A lone phenylalanine, set on a strand leading to the C-terminal tail, marks this site on ThiS, a sulfur carrier protein from Gammaproteobacteria. Its designed partner is a 91-residue minibinder.

Target: MQLYVNDEPVQSEHSTLTELLNSIVSAEQRVAVAVNQQVVPRSQWSECLLKDNDRIDIFESIAGG

Starting binder: GISLLELARRSKEYQKKRGRKRFAVVGDLDNPENPLSKEEKDKFKEVAKRAFEKLKNDPDFKGLNYSEEEDDVVFLFANEKAVSKFIELLQ

Folding the sequences together gives this model.
Amino acid sequence: MQLYVNDEPVQSEHSTLTELLNSIVSAEQRVAVAVNQQVVPRSQWSECLLKDNDRIDIFESIAGG
Amino acid sequence: GISLLELARRSKEYQKKRGRKRFAVVGDLDNPENPLSKEEKDKFKEVAKRAFEKLKNDPDFKGLNYSEEEDDVVFLFANEKAVSKFIELLQ
């Protein structure tokens, strides 16, 4: 399926947000994620189904809080 | 601990340097490198929630999104102008 990750077109074989993130983000990096301008909480990543043309924004967490 | 204002400033600078068009203020309150007491976490979340409630209907913050789960606090802003105004209002 066609996705847009941080505005870059990405062809993905993954159907859940967790699968996509495991392929793109290292296990050591803590991130916040939005799908179509809605924040998806970490507890919901494995249940979040991706569809064609979804827009994914990945924001790296800053060690400040 | 870190204030919401300082977290917003750091988040903006980090994302601006990476050339991002959408901005987020991301607070990981469970980060062991900056441990917070339960009282500090609760106060931070209360301040963040009040800020969101005051701004969610403001036309300058169209598209503002907020999430709070398990000591992860996230604000999502449509653009740099919105996050910059957020920072000004926190000062």

Every structure and outcome here comes from prediction rather than measurement. Each mutant is built on and compared with the reference, the best design so far. Mutated residues are the binder's, and the partners they touch are the target's.

Problem 1. Leu7, in the first helix, grazes Ile62, and loop residue Asp72 forms salt bridges with Arg30 and Arg42. Is the Leu7Met, Asp72Tyr mutant a weaker or stronger partner for the target?

Solution. Neither, by prediction, so the reference stands. Met7 brushes Gly64 and Gly65. Tyr72 lies against Ala32 and Arg42 and hydrogen-bonds to the Val31 and Ala32 backbone, perhaps offsetting the lost bridges.

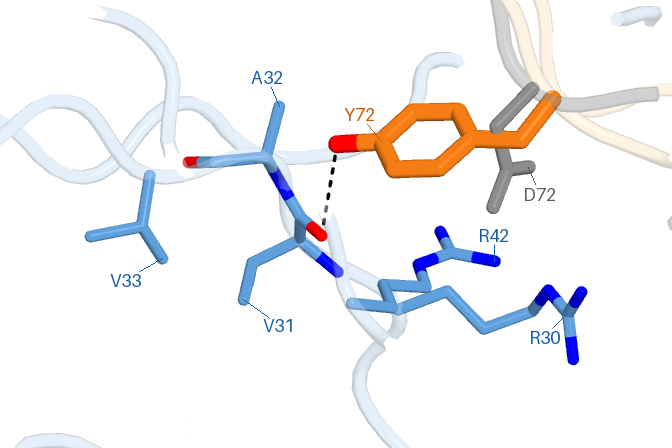
Asp72Tyr, with the old side chain gray, the new orange, and target Arg30, Val31, Ala32 and Arg42 blue. Only one of the repeated predictions is pictured each time, with dashes for its possible hydrogen bonds; the text goes by what most predictions agree on, which may be fewer bonds.

Problem 2. Ser11, in the first helix, skims Ile62, as loop residue Asn31 does Ala63 and Gly65. Would Ser11Ala with Asn31Asp bind any differently from the reference?

Solution. Yes, far more strongly in the prediction, and this becomes the reference. Ala11 still only skims Ile62, while Asp31 settles against Gly64. Alanine may steady the helix and aspartate may seat the target's tail, but their effects cannot be separated.

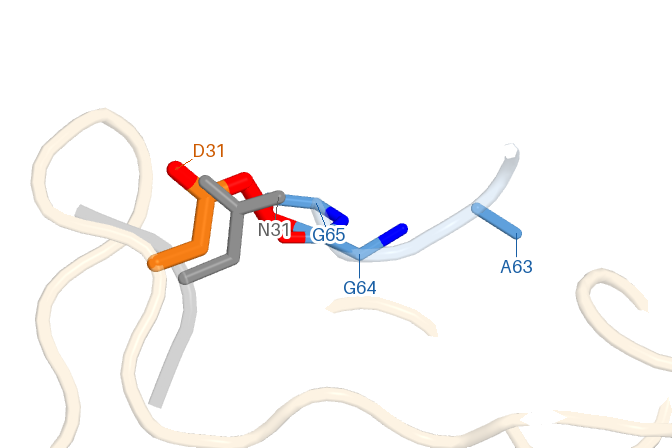
Asn31Asp beside target Ala63, Gly64 and Gly65.

Problem 3. Asn65, on the second strand, nestles against Gln38 and Val39, hydrogen-bonding to the former and to the latter's backbone. Assume Asn65Tyr is introduced. Is binding predicted to drop?

Solution. Yes, steeply. The mutant cannot be placed reliably on the target, so its contacts are unknown. A bulky ring probably cannot reproduce the small amide's hydrogen bonds.

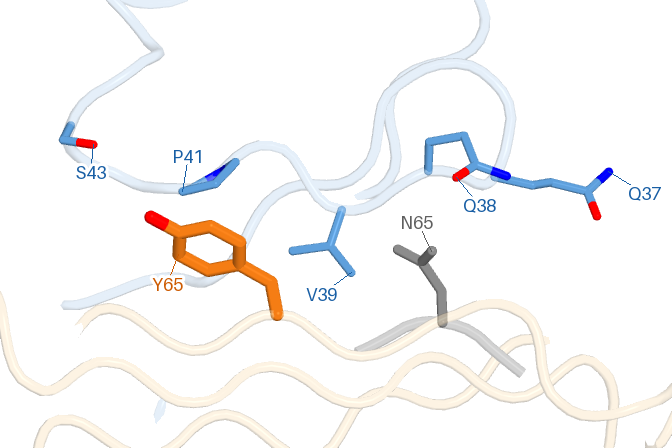
Asn65Tyr overlaid on the earlier pose, near target Gln37, Gln38 and Val39.

Problem 4. In the current reference, Asp72 only brushes Arg42. How would binding shift if the binder took on Asp72Leu?

Solution. It is predicted to strengthen, and this mutant becomes the reference. Leu72 rests against Arg30. Plausibly, a poorly paired charge gives way to a nonpolar group suited to arginine's hydrocarbon stem.

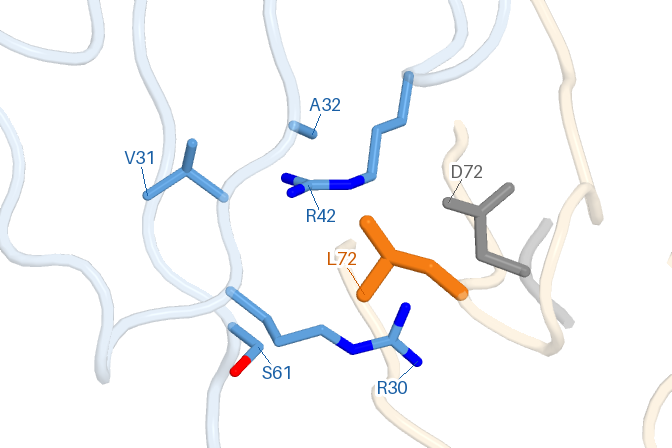
Asp72Leu among target Arg30, Ala32 and Arg42.

Problem 5. Loop residue Arg20 lies against Asn6 and Phe59, hydrogen-bonding to Asn6 and the Ile58 backbone. Pro35, also in a loop, has no lasting target contact. Is Arg20Tyr with Pro35Ile worth making?

Solution. Probably not; binding is predicted to fall. Tyr20 keeps only Phe59, and Ile35 finds no partner. The missing hydrogen bonds are a likely cause, though losing proline could contribute.

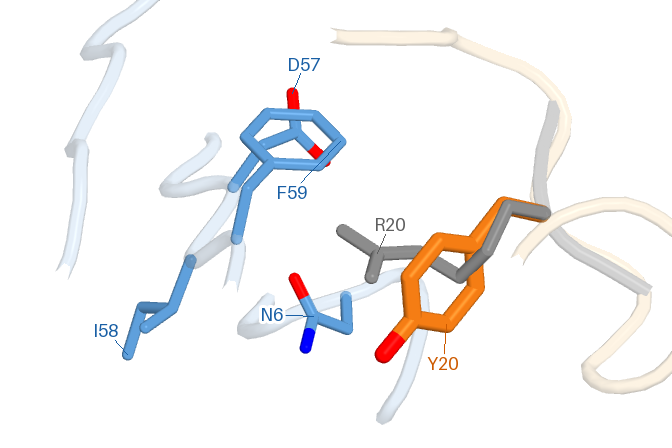
Arg20Tyr with target Asn6, Asp57, Ile58 and Phe59.

Problem 6. Phe52, in the second helix, makes no steady contact with the target. Does Phe52Tyr, paired with Arg20Tyr at the Asn6, Ile58 and Phe59 contact, improve binding?

Solution. No, modelled binding is worse. Tyr52 stays unengaged, and Tyr20 again holds only Phe59. Binder Arg22 also loses its salt bridges. Suspicion falls on the shared Arg20Tyr, though neither pair isolates it.

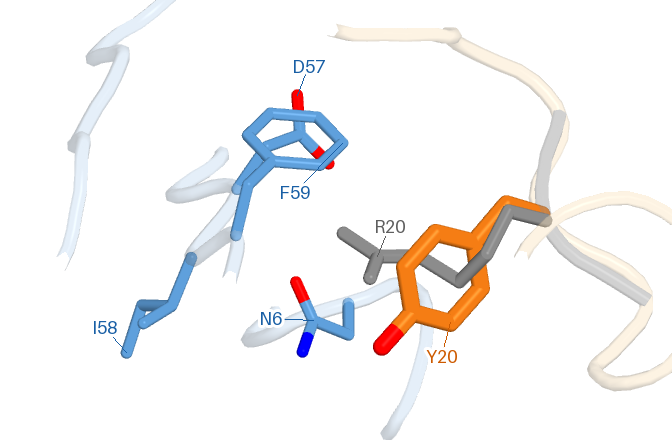
Arg20Tyr near target Asn6, Ile58 and Phe59.

Problem 7. Asp28, on the first strand, forms a salt bridge with Arg30. Is the Asp28Tyr mutant a weaker or stronger partner?

Solution. Far weaker, the prediction says. Tyr28 touches Arg30 and Ser61 through Ala63, with backbone hydrogen bonds to Ile62 and Gly64. These apparently cannot repay the lost charge pair and contacts elsewhere, including binder Tyr14 with Ile62.

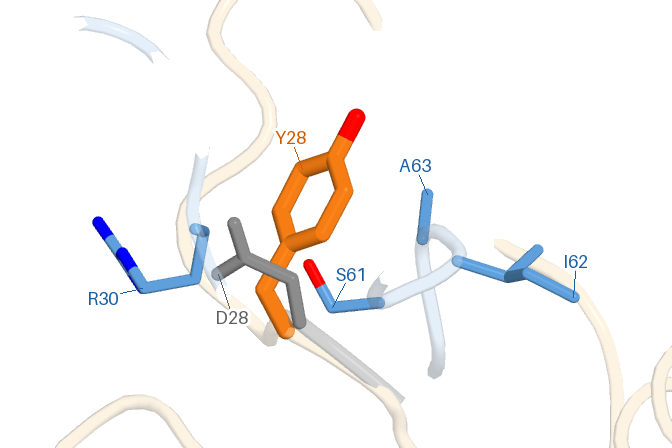
Asp28Tyr with target Arg30, Ser61, Ile62 and Ala63.

Problem 8. Loop residue Lys62 has no steady partner on the target. Would Lys62Leu change binding?

Solution. Yes, it is computed to be much weaker. Leu62 meets Gln37, while binder Asn65 loses its Gln38 packing and its bond to the Val39 backbone. The new contact may pull the neighbouring strand out of position.

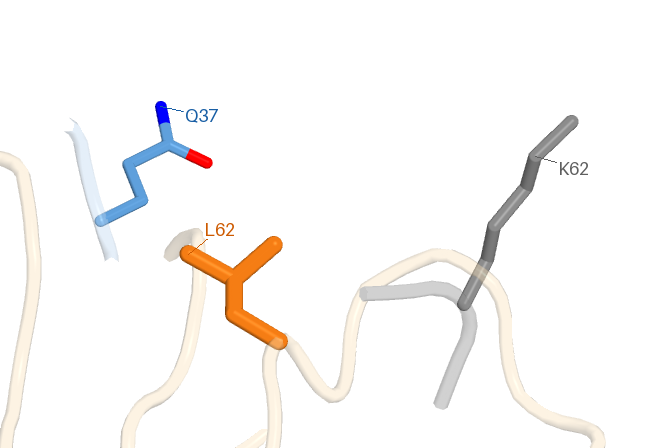
Lys62Leu beside target Gln37, with the old binder overlaid on the new pose.

Problem 9. Glu33, in a loop, also lacks a lasting target contact. Given Glu33Lys, is binding predicted to drop?

Solution. No, it is predicted to stay level, and the reference is kept. Lys33 is equally unengaged, which probably explains why reversing the charge matters little.

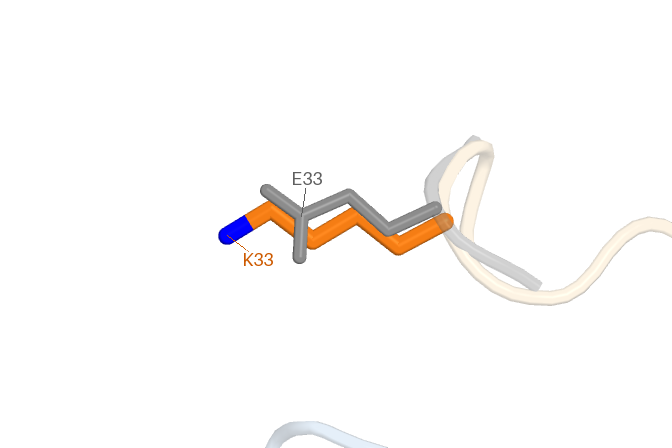
Glu33Lys, with no target residue near enough to draw.

Problem 10. Asn65 lies against Gln38 and Val39 and bonds to the Val39 backbone. How would binding shift with Asn65Ala?

Solution. It is expected to weaken sharply. Ala65 merely grazes Gln37 and Val39. Since shrinking and enlarging this residue both hurt, asparagine's fit and hydrogen bonding seem important.

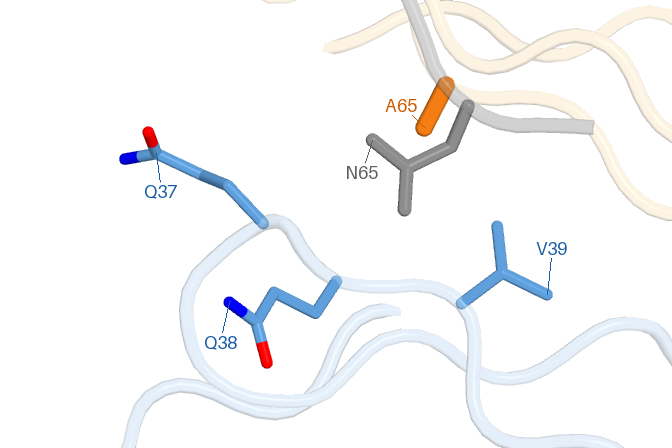
Asn65Ala with target Gln37, Gln38 and Val39.

Problem 11. Arg20 engages Asn6, Ile58 and Phe59, whereas Lys62 has no regular partner. Is combining Arg20Tyr and Lys62Leu worthwhile?

Solution. Probably not; a large fall is predicted. Tyr20 retains only Phe59, Leu62 meets Gln37, and binder Asn65 again loses Gln38. Lys62Leu alone is similarly costly and could account for the result.

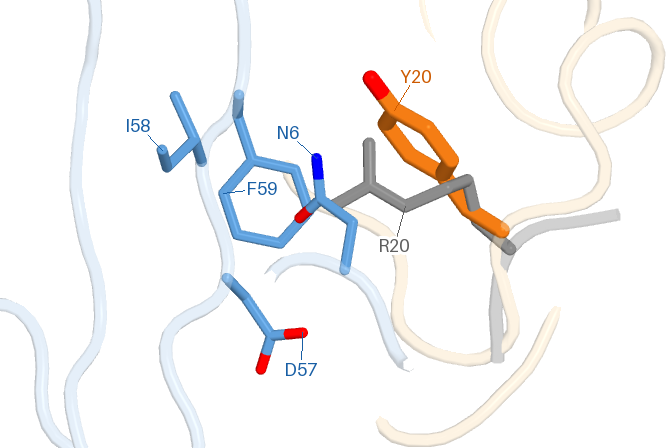
Arg20Tyr beside target Asn6, Asp57, Ile58 and Phe59.

Problem 12. Loop residue Asn34 lightly touches Gly64 and Gly65. Does Asn34Leu make the binder bind better?

Solution. No, predicted binding stays about the same, and the reference is unchanged. Leu34 just reaches Ala63, seemingly trading one marginal contact for another.

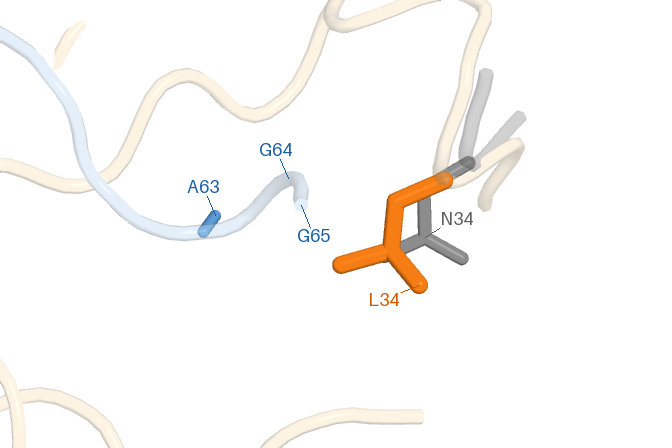
Asn34Leu near target Ala63, Gly64 and Gly65.

Problem 13. Loop residue Arg22 forms salt bridges with Asp7 and Asp57. Is the Arg22Tyr mutant a weaker or stronger partner?

Solution. Weaker, as modelled. Tyr22 leans on Gln37 and hydrogen-bonds to it, while binder Arg20 takes over Asp57. The lost bridges need not be the cause, as the ring itself may sit awkwardly.

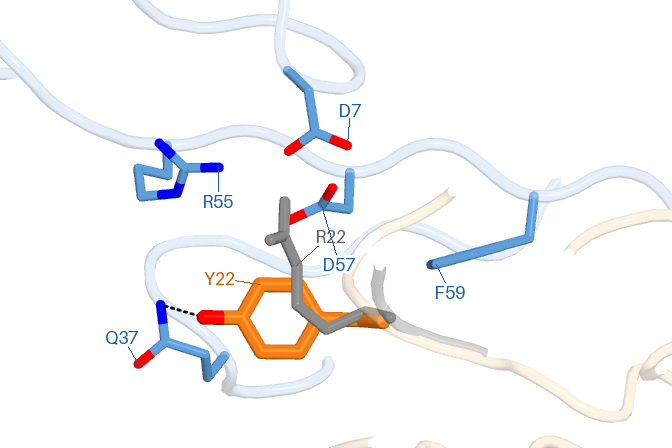
Arg22Tyr among target Asp7, Gln37 and Asp57.

Problem 14. Gln15, in the first helix, and Ala24, on the first strand, both touch Phe59. Would Gln15Tyr with Ala24Trp bind differently from the reference?

Solution. Yes, far more weakly by prediction. Both new rings touch Phe59, and Trp24 also reaches Ala34 and Asp57. Binder Arg20 loses Phe59 and its hydrogen bonds to Asn6 and Ile58, suggesting crowding by either ring or both.

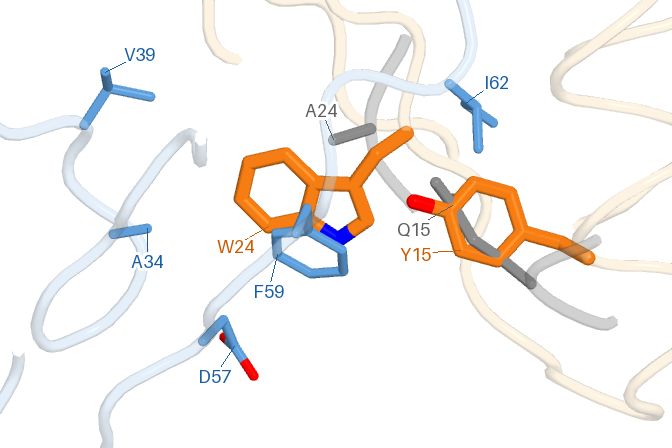
Gln15Tyr and Ala24Trp with target Ala34, Asp57 and Phe59.

Problem 15. Ser67, on the second strand, skims Val39 and Pro41, while Lys62 is unengaged. Assume Lys62Leu and Ser67Asp are introduced. Is binding predicted to drop?

Solution. Yes, greatly. Asp67 meets Pro41 and bonds to the Arg42 backbone, but Leu62 touches Gln37 and binder Asn65 again loses its Val39 bond. Lys62Leu probably suffices, leaving the effect of Ser67Asp unclear.

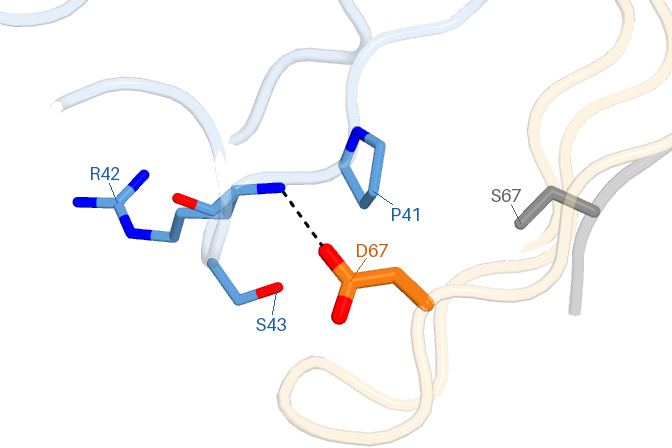
Ser67Asp near target Pro41, Arg42 and Ser43, with the old binder overlaid on the new pose.

Problem 16. Arg20 bonds to Asn6 and the Ile58 backbone while resting on Phe59. How would binding shift with Arg20Lys?

Solution. It is predicted to weaken. Lys20 scarcely reaches Asn6. Charge alone seems insufficient, since lysine, like tyrosine, lacks arginine's forked array of hydrogen-bond donors.

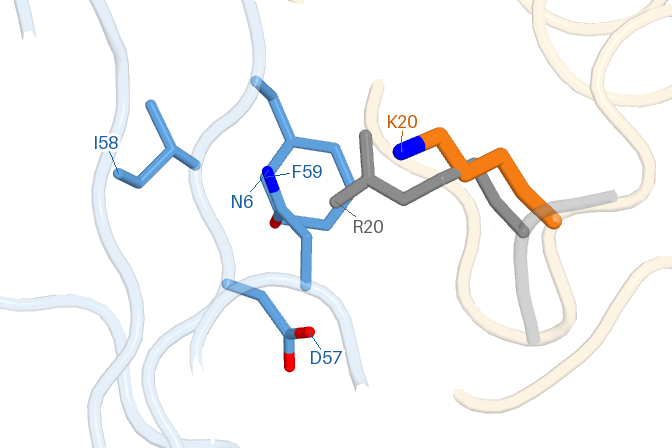
Arg20Lys with target Asn6, Ile58 and Phe59.

Problem 17. Arg22 pairs with Asp7 and Asp57. Is Arg22Thr worth making?

Solution. Not for binding; little change is expected, and the reference stays. Thr22 sits against Phe59, while binder Arg20 bridges to Asp57 and binder Lys21 touches Asp7. The original bridges thus look replaceable.

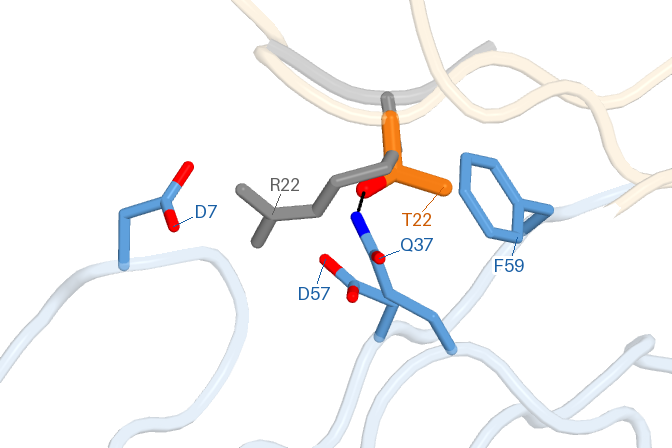
Arg22Thr among target Asp7, Asp57 and Phe59.

Problem 18. Ala24 sits against Phe59. Does Ala24Leu improve binding?

Solution. No, predicted binding is far worse. No trustworthy pose emerges to explain why, but the tryptophan mutant likewise suggests little room here.

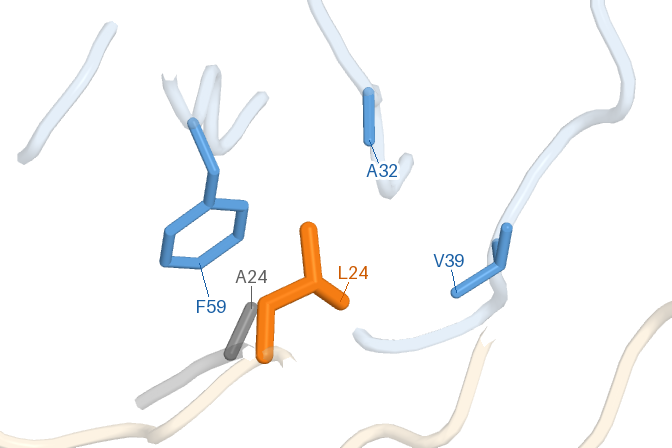
Ala24Leu near target Ala32, Val39 and Phe59.

The best design carries Ser11Ala, Asn31Asp and Asp72Leu. Its interface is confidently modelled, and it is predicted to bind far better than the start.

Final binder: GISLLELARRAKEYQKKRGRKRFAVVGDLDDPENPLSKEEKDKFKEVAKRAFEKLKNDPDFKGLNYSEEEDLVVFLFANEKAVSKFIELLQ

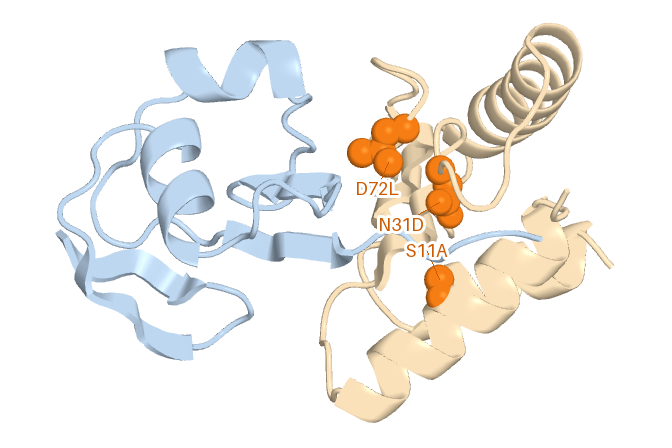
The final complex, target pale blue and binder pale orange, with side chains changed from the start as orange spheres.

The predictions favor a close fit around target Phe59, with a small alanine at binder position 24 and an arginine at 20 that bonds to Asn6 and the Ile58 backbone. They also favor binder Asn65 against the Val39 backbone, and both binder Asp28 and Leu72 at target Arg30, one supplying charge and the other nonpolar packing. Binder Ala11 and Asp31 are supported as a pair. The binder's Tyr14, Val26, Glu69, Val74 and Leu76 also line the interface but are untested.

Binder positions 33 and 34 tolerate the changes tried, and 22 accepts threonine. The predictions argue against bulk at 24, tyrosine at 22 or 28, leucine at 62, and replacing Arg20 or Asn65. Added contacts are a poor bargain when they displace well-placed hydrogen bonds.